The site set a problem of mixed chemistry: acidic and basic side chains lay close together on helices, a polar loop sat beside them, and a strand next to the loop offered its backbone for pairing as well as side chains to cover. A binder had to satisfy the charges without bringing like against like, and still find enough nonpolar surface to hold. The target was a YCII-related domain-containing protein from Helicobacter, and the sequence used may be one domain of it. The binder was a nanobody. All structures and outcomes described here were computed, not measured in a laboratory. Residue numbers count straight along each chain and do not follow an antibody numbering scheme.

Target sequence: MANLFIIEVNYTASLEVIDSIVGEHRAYLAKGYEQGFLLASGPRNPKTGGIIIGRFPSLESVQEFTKNDPYNLKNAATYNIIEFSPVLHNEAINGFCGK

Starting nanobody: QVQLVESGGGLVQAGGSLRLSCAASGFTIKSANQAWYRQAPGKEREWVAAIYANGGSTRYADSVKGRFTISRDNAKNTVYLQMNSLKPEDTAVYYCNVNLWESSTNQEIYWGQGTQVTVSA

Structure prediction before any mutation:
């Protein structure tokens, strides 16, 4: 059973700058959804950043994934990574959690 | 301690050139991405250019493409911004920054204090 990762995206630029990048960011994330790494993502409330939830083989692979995020490419955000074991989860995501 | 110190700003006439430096200590610039931002009076900071750890590739804002060049000298641990064909619209405080993994799970941003560039008509 692979662990899940929460990637906290913390904006370090203004929302105007963030909004100018968000299209490219979402296009980058679309690749992660297509490849099966990503479960869900979106902006936080309040809009100080975003959350990305996915499965990855290691912490290092999460860091590698963030390198090519357009927010990272412009140093417009920083990342905090939280790894957890999904010992309890909704059955709708059994396939994602490797049941 | 991570520190970034910008220098090389000043007053220059339109059409002129300046070279900004961002001297880094507390980390190795080759291992991280660095960016230049600028902030004109009454405006928000805007991204200008970046240089990346992975092979040192570069990107530029459309407003500066062809006029500005970001580079680095790994031996001096310093990032540069060569600014040519300067326009009054380039007048701003220029900042460099870096995002560093302070642990395997936490990334932090560090900014320099900035250097003033003033381009007279």
């Amino acid at each position: 059973m692979a662990n899940l990762f929460i990637i906290e995206v913390n904006y370090t630029a203004s929302l105007e700058v963030i909004d100018s990048i968000v299209g490219e960011h979402r296009a980058y994330l679309a690749k992660g959804y297509e490849q099966g790494f990503l479960l869900a993502s979106g902006p936080r409330n309040p809009k100080t950043g975003g959350i990305i939830i996915g499965r990855f083989p290691s912490l290092e692979s999460v860091q590698e994934f963030t390198k090519n995020d357009p927010y990272n490419l412009k140093n417009a955000a920083t990342y905090n990574i939280i790894e957890f074991s999904p010992v309890l989860h909704n059955e709708a995501i059994n396939g994602f959690c490797g049941k | 301690q991570v520190q970034l110190v910008e220098s090389g700003g000043g007053l220059v006439q339109a059409g002129g050139s300046l070279r900004l430096s961002c001297a880094a200590s507390g980390f190795t610039i080759k291992s991280a991405n660095q960016a230049w931002y600028r902030q004109a009076p009454g405006k928000e900071r805007e991204w200008v250019a970046a240089i990346y750890a992975n092979g040192g590739s570069t990107r530029y804002a459309d407003s500066v493409k062809g006029r500005f060049t970001i580079s680095r000298d790994n031996a001096k641990n310093t990032v540069y911004l060569q600014m040519n064909s300067l326009k009054p619209e380039d007048t701003a405080v220029y900042y460099c920054n870096v995002n560093l993994w302070e642990s395997s799970t936490n990334q932090e941003i560090y900014w320099g204090q900035g250097t003033q560039v003033t381009v007279s008509a």

In the starting model, the nanobody's CDR3 lay along the target strand. T105 and Q107 made backbone-to-backbone hydrogen bonds with target I81 and Y79, while W101 covered target Q63 and I81. Elsewhere, CDR2 residue R59 formed a salt bridge with target E24 but sat near the like-charged K74, and Y52 reached target L73. CDR1 residue N33 and CDR3 residues N97 and N99 met the target loop at N75. This was the first working design, and each design below was compared with the working design of its moment.

Once S104T was in the sequence, affinity was predicted to be far lower. S104, in CDR3, had rested against target L59 and made a backbone hydrogen bond to target Q63. T104 kept the backbone bond but lost the L59 contact. Nearby, N99 exchanged its bond to the backbone of A77 for one to N72, and W101 moved its contact from Q63 to K67. T is only slightly larger than S and still uncharged, so these modest shifts did not fully explain so large a drop. The mutation was not carried forward.

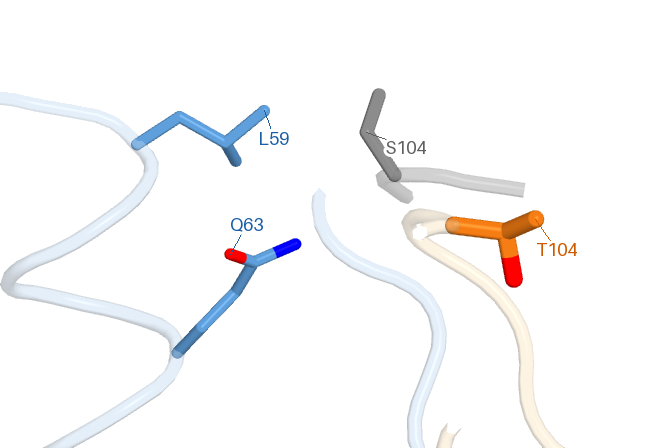
Close-up of S104T with target residues L59 and Q63; the old side chain is gray, the new one orange and the target's residues blue. Dashes in these pictures mark polar contacts in a single prediction; the discussion ignores those that don't recur across predictions.

With S103H and Q107Y in place, binding to the target was predicted to be far weaker than for the working design. Both residues sit in CDR3. S103 had only grazed target Q63, whereas Q107 lay against T78 and Y79, and its side chain hydrogen-bonded to the backbone of Y79. The model could not place the new side chains reliably, so no replacement contacts could be read. Y lacks the amide of Q, which may have cost that side-chain bond, but the pair was not separated. The working design stayed unchanged.

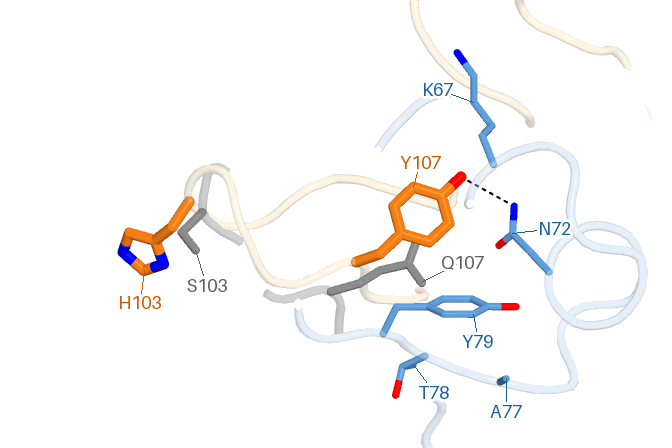
Close-up of Q107Y and S103H with target residues K67, N72, A77, T78 and Y79.

After Q34I and S104K, the binder was predicted to bind more tightly. Position 34, in CDR1, had slight contact with target N75 before and after. At 104, K kept the contact with target L59 and the backbone bond to Q63, and added a salt bridge with E60. The attraction of opposite charges was a plausible reason for the gain, though Q34I came along with it and its share was unknown. N97 also gained a backbone hydrogen bond to N75. Both mutations entered the working design.

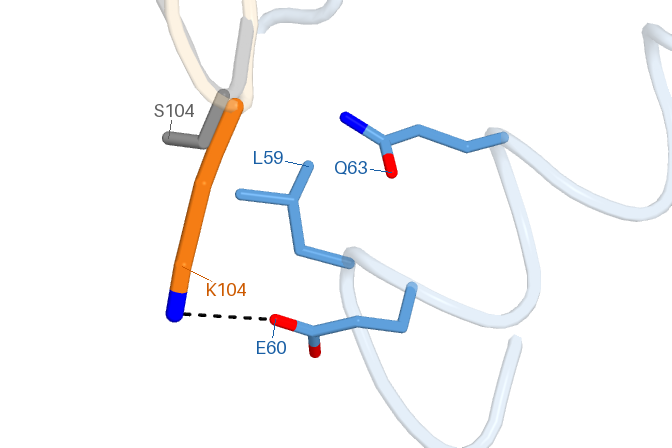
Close-up of S104K with target residues L59, E60 and Q63.

Status of W101I with E108N: predicted affinity was greatly diminished versus the working design. W101, in CDR3, had covered target Q63, Y79 and I81, while E108 had only brushed T78. Neither new residue had a dependable position in the model. I is much smaller than W and has no aromatic ring, so it probably could not cover the same surface; whether E108N added to the loss could not be told. Neither mutation was kept.

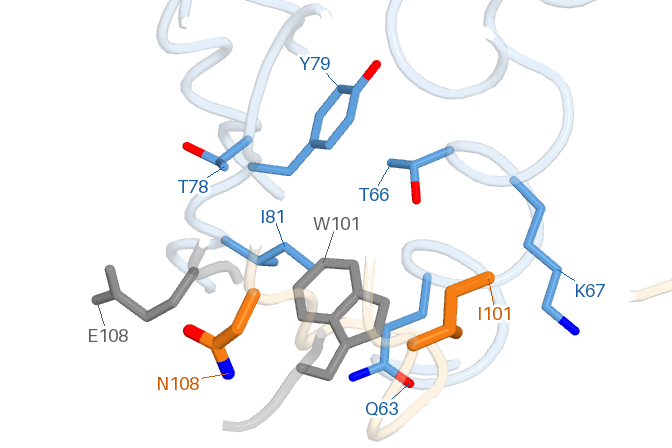
Close-up of W101I and E108N, the variant laid onto the earlier design's pose, with target residues Q63, T66, K67, T78, Y79 and I81.

Taken on its own, the variant with R59N and T105W was predicted to bind the target about as tightly as the working design. In CDR2, N59 lost the salt bridge with target E24, along with the nearness to K74, and found no lasting contact of its own. In CDR3, W105 kept the contacts with L59 and I81 and the backbone pairing with I81, and its larger surface also reached E83. The added contact may have offset the lost salt bridge, but the two effects were not measured apart. With no predicted gain, the working design kept R59 and T105.

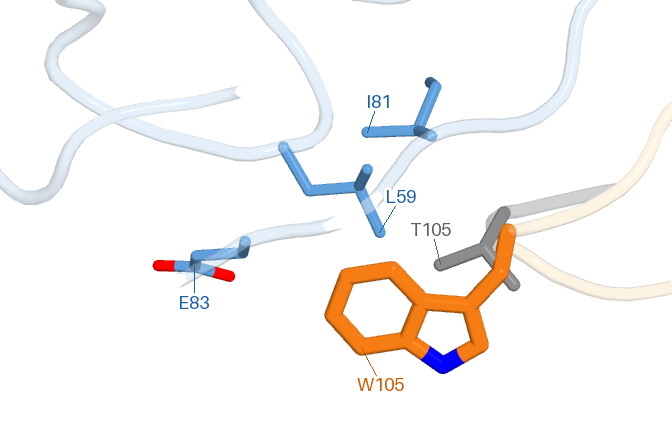
Close-up of T105W with target residues L59, I81 and E83.

Once Q107L and I109Y were in the sequence, affinity was predicted to be far lower. Q107 had hydrogen-bonded through its side chain to the backbone of target Y79, and I109, at the far end of the CDR3 contact, had rested against T12 and T78. The modelled positions of L107 and Y109 were too uncertain to interpret. L cannot make the hydrogen bond that Q made, which may account for part of the loss; Y109 may have contributed too. Both mutations were dropped.

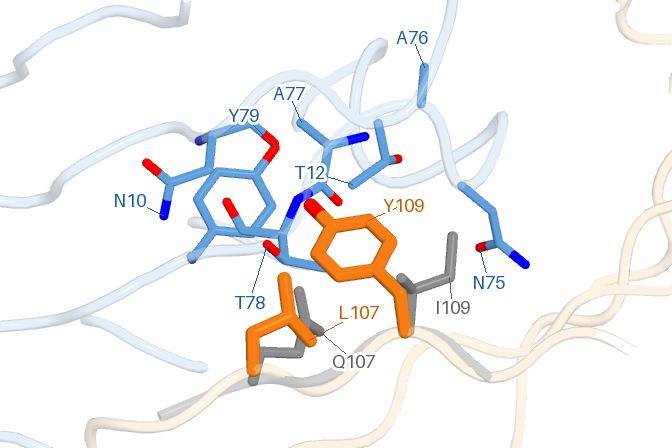
Close-up of Q107L and I109Y, the variant laid onto the earlier design's pose, with target residues N10, T12, N75, A76, A77, T78 and Y79.

With N99L in place, binding to the target was predicted to be stronger than for the working design. N99, in CDR3, had touched target N75 and hydrogen-bonded to the backbone of A77. L99 kept the N75 contact and gave up the bond. N97 also lost its backbone bond to N75, and W101 its contact with Y79. The contact list therefore argued against the gain. One possible reason is that nonpolar L costs less than polar N to bury away from water. As a single mutation, N99L could take the credit, and it joined the working design.

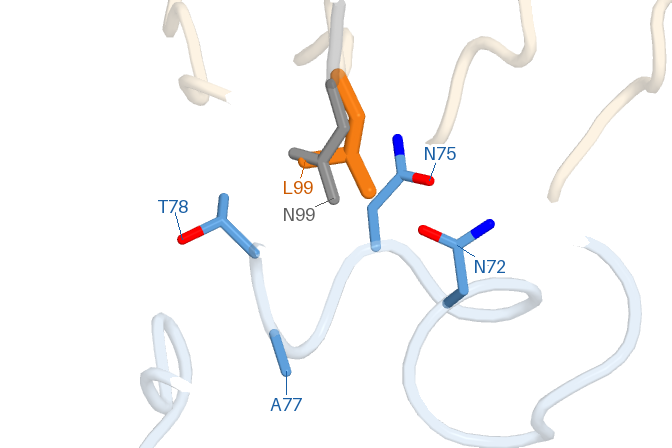
Close-up of N99L with target residues N72, N75, A77 and T78.

After Y52K and S103R, the binder was predicted to bind more loosely. Y52, in CDR2, had touched target L73 and hydrogen-bonded to its backbone. K52 still touched L73 but bonded to N68 instead. R103 found no lasting partner, where S103 had made only slight contact with Q63. N97 and N106 gained hydrogen bonds to N75 and N80, yet the prediction still fell. The pair added two positive charges to a binder facing target lysines K67 and K74, which may have been unfavorable. Neither mutation was carried forward.

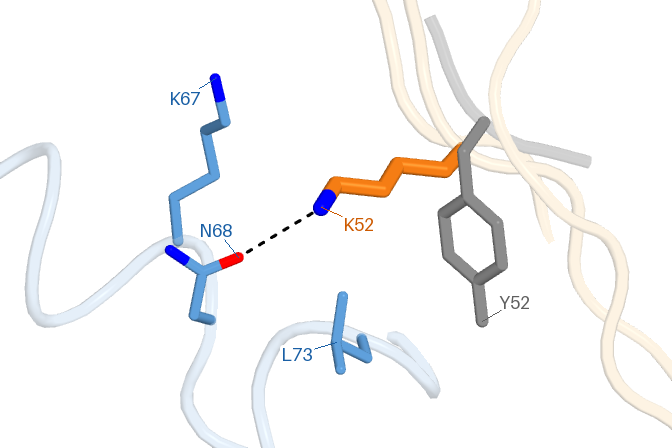
Close-up of Y52K with target residues K67, N68 and L73.

Status of Q107W with I109D: predicted affinity was greatly diminished versus the working design. The starting contacts were those already described: Q107 with T78 and Y79, and I109 with T12 and T78. The model gave no trustworthy placement for either replacement. D put a negative charge where a nonpolar side chain had been, a likely penalty, while W107 lacked the amide of Q. The blame could not be divided, and the working design kept Q107 and I109.

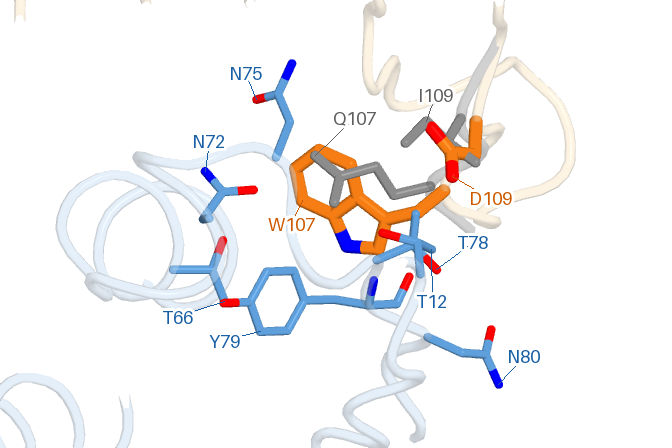
Close-up of Q107W and I109D, the variant laid onto the earlier design's pose, with target residues T12, T66, N72, N75, T78, Y79 and N80.

Taken on its own, the variant with Y52W and L99F was predicted to bind the target far less tightly than the working design. Y52 had held target L73 by contact and by a hydrogen bond to its backbone; L99 had rested against N75. Neither aromatic replacement settled into a reliable position. Both were bulkier than the residues they replaced, so crowding was a possible cause, at one position or both. The working design kept Y52 and L99.

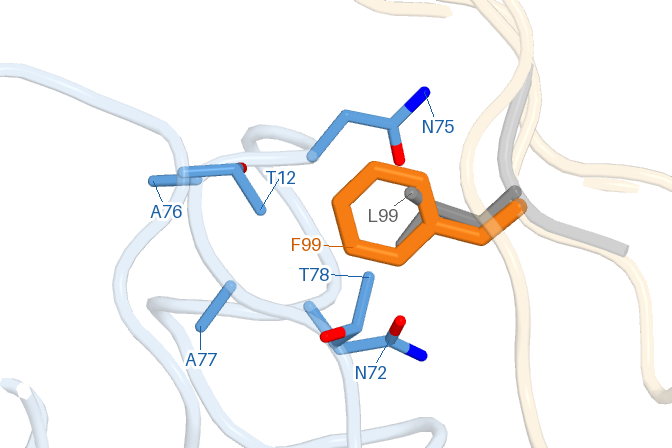
Close-up of L99F with target residues T12, N72, N75, A76, A77 and T78.

Once Y52A and G55S were in the sequence, affinity was predicted to be higher. A52 gave up both the contact with target L73 and the hydrogen bond to its backbone, and position 55, also in CDR2, had no lasting target contact before or after. New bonds appeared elsewhere: N33 to the backbone of N72, Y37 to the backbone of N75, and E44 to S14. The much smaller A may have let the neighboring residues settle closer, though G55S was never tested apart from it. Both mutations were carried forward.

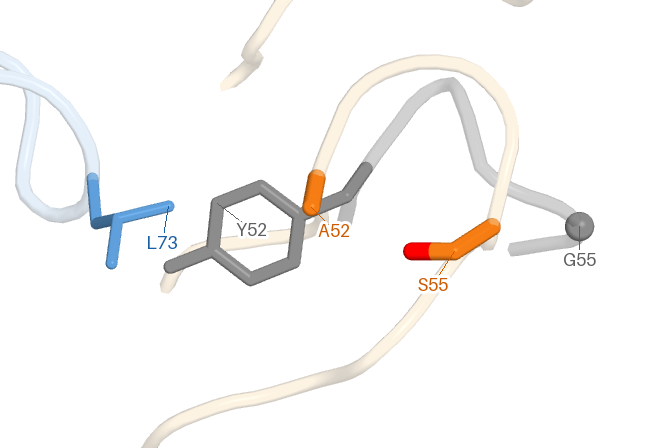
Close-up of Y52A and G55S with target residue L73.

With N97V and V98I in place, binding to the target was predicted to be far weaker than for the working design. N97, in CDR3, had hydrogen-bonded to target N75 through both its backbone and its side chain, while V98 had made only slight contact with the same residue. The model did not fix either new side chain with any confidence. V has no polar group with which to replace the side-chain bond of N, a probable source of loss, but V98I was present too. The working design was unchanged.

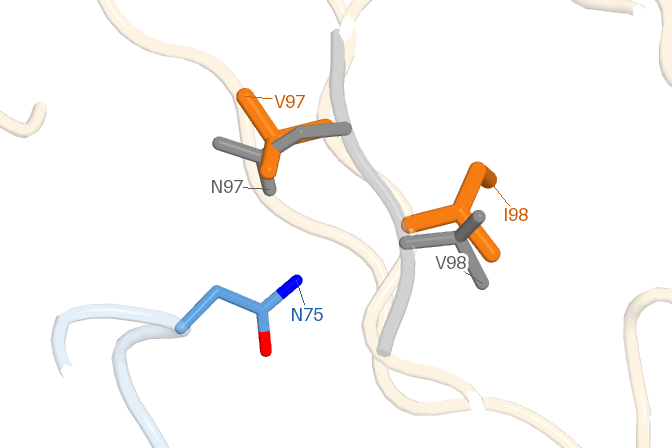
Close-up of N97V and V98I, the variant laid onto the earlier design's pose, with target residue N75.

After V98T, the binder was predicted to bind about as before. This CDR3 residue had only a light touch on target N75, and T98 had the same. T is close to V in size, so with so little contact at stake a small effect was reasonable. V98 stayed in the working design.

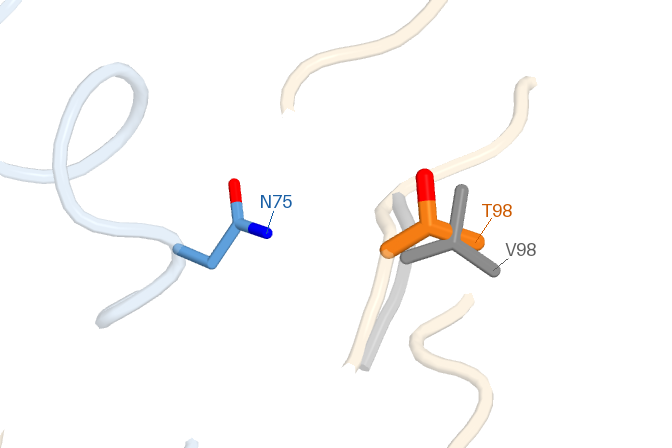
Close-up of V98T with target residue N75.

Status of S103D with I109M: predicted affinity was diminished versus the working design. M109 kept the contacts with target T12 and T78 and added one with N75, and D103 grazed Q63 much as S103 had. N33 gained contacts with K67, N72 and L73, while Y37 lost its contact with A13. On balance the contacts had grown, so they did not explain the decline. Neither mutation was kept.

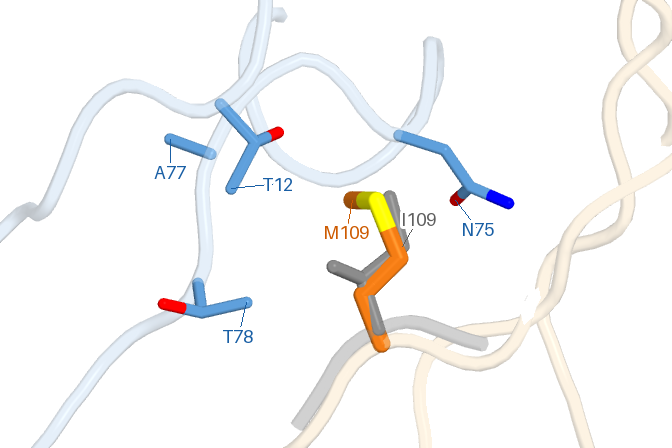
Close-up of I109M with target residues T12, N75, A77 and T78.

Taken on its own, the variant with N33A and R59T was predicted to bind the target far less tightly than the working design. A33 kept the backbone hydrogen bond to target N75 but lost the side-chain bond to the backbone of N72. T59 lost the salt bridge with E24 and made no lasting contact. Two polar interactions had gone at once, a plausible reason for the large drop, though their shares remained unknown. The working design kept N33 and R59.

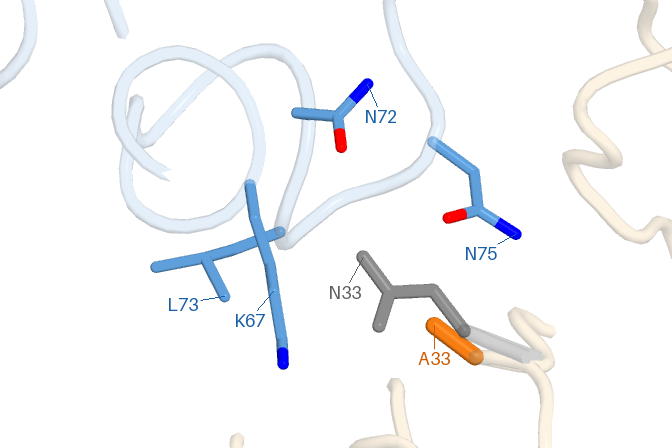
Close-up of N33A with target residues K67, N72, L73 and N75.

Once T105L was in the sequence, affinity was predicted to be lower. L105 touched the same target residues as T105, L59 and I81, and kept the backbone pairing with I81. The contacts gave no explanation, and the loss could only be assigned to the mutation itself. T105 stayed.

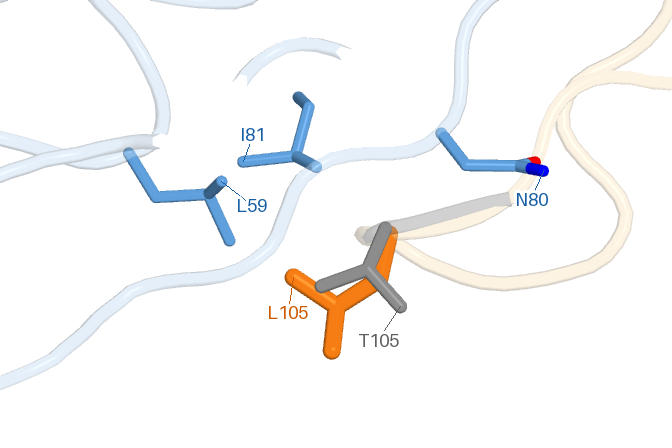
Close-up of T105L with target residues L59, N80 and I81.

With T105I and I109Y in place, binding to the target was predicted to be far weaker than for the working design. T105 had paired with the strand at I81 and touched L59; I109 had rested against T12 and T78. The model left both replacements without a dependable position. Y is larger than I and carries a polar hydroxyl, which may have suited the spot at 109 poorly, but T105I could have shared in the loss. Neither mutation was accepted.

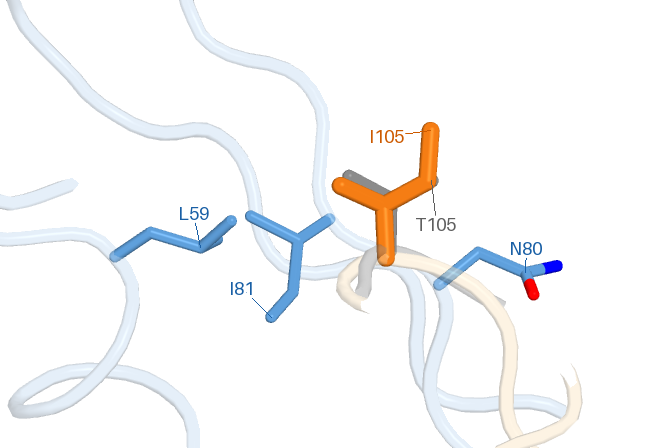
Close-up of T105I with target residues L59, N80 and I81.

The overall best was therefore the working design that carried Q34I, S104K, N99L, Y52A and G55S. Its affinity was predicted to be far higher than that of the starting nanobody, and its modelled interface was confident.

Final nanobody: QVQLVESGGGLVQAGGSLRLSCAASGFTIKSANIAWYRQAPGKEREWVAAIAANSGSTRYADSVKGRFTISRDNAKNTVYLQMNSLKPEDTAVYYCNVLLWESKTNQEIYWGQGTQVTVSA

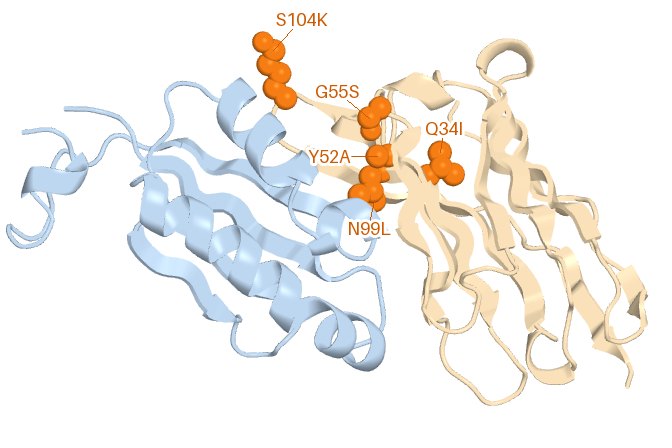
The whole final complex, with the target pale blue, the binder pale orange and the side chains that differ from the start shown as orange spheres.

Taken together, the predictions favored a binder whose CDR3 lay along the target strand, with T105 and Q107 pairing with I81 and Y79. Position 107 seemed to want the polar amide of Q: Y, L and W all came with large predicted losses, though always beside a second mutation. Position 105 favored T. L alone was predicted to be worse, and W was tolerated only in company with R59N.

At 101, the predictions favored keeping a broad aromatic side chain over Q63 and I81, on the evidence of one paired mutation. At 109 they favored I against T12 and T78; Y, D and M all appeared in weaker pairs, so a polar, charged or altered side chain there looked risky. Position 104 favored a positive charge that could meet E60, while the small, uncharged T did badly.

Around the polar loop, the clearest single result was L at 99, beside N72 and N75. N97 and N33 were best left as polar residues able to hydrogen-bond there, although neither was tested alone. V98 mattered less, since T served equally well. In CDR2, small A at 52 came with a predicted gain, while K and W came with losses, each time in a pair. R59 answered E24, but its worth remained uncertain: one pair without it held level and another fell sharply. What the predictions advised against was extra positive charge near K67 and K74, bulk at 52, and any trade of the strand-facing residues made only because the new side chain was larger.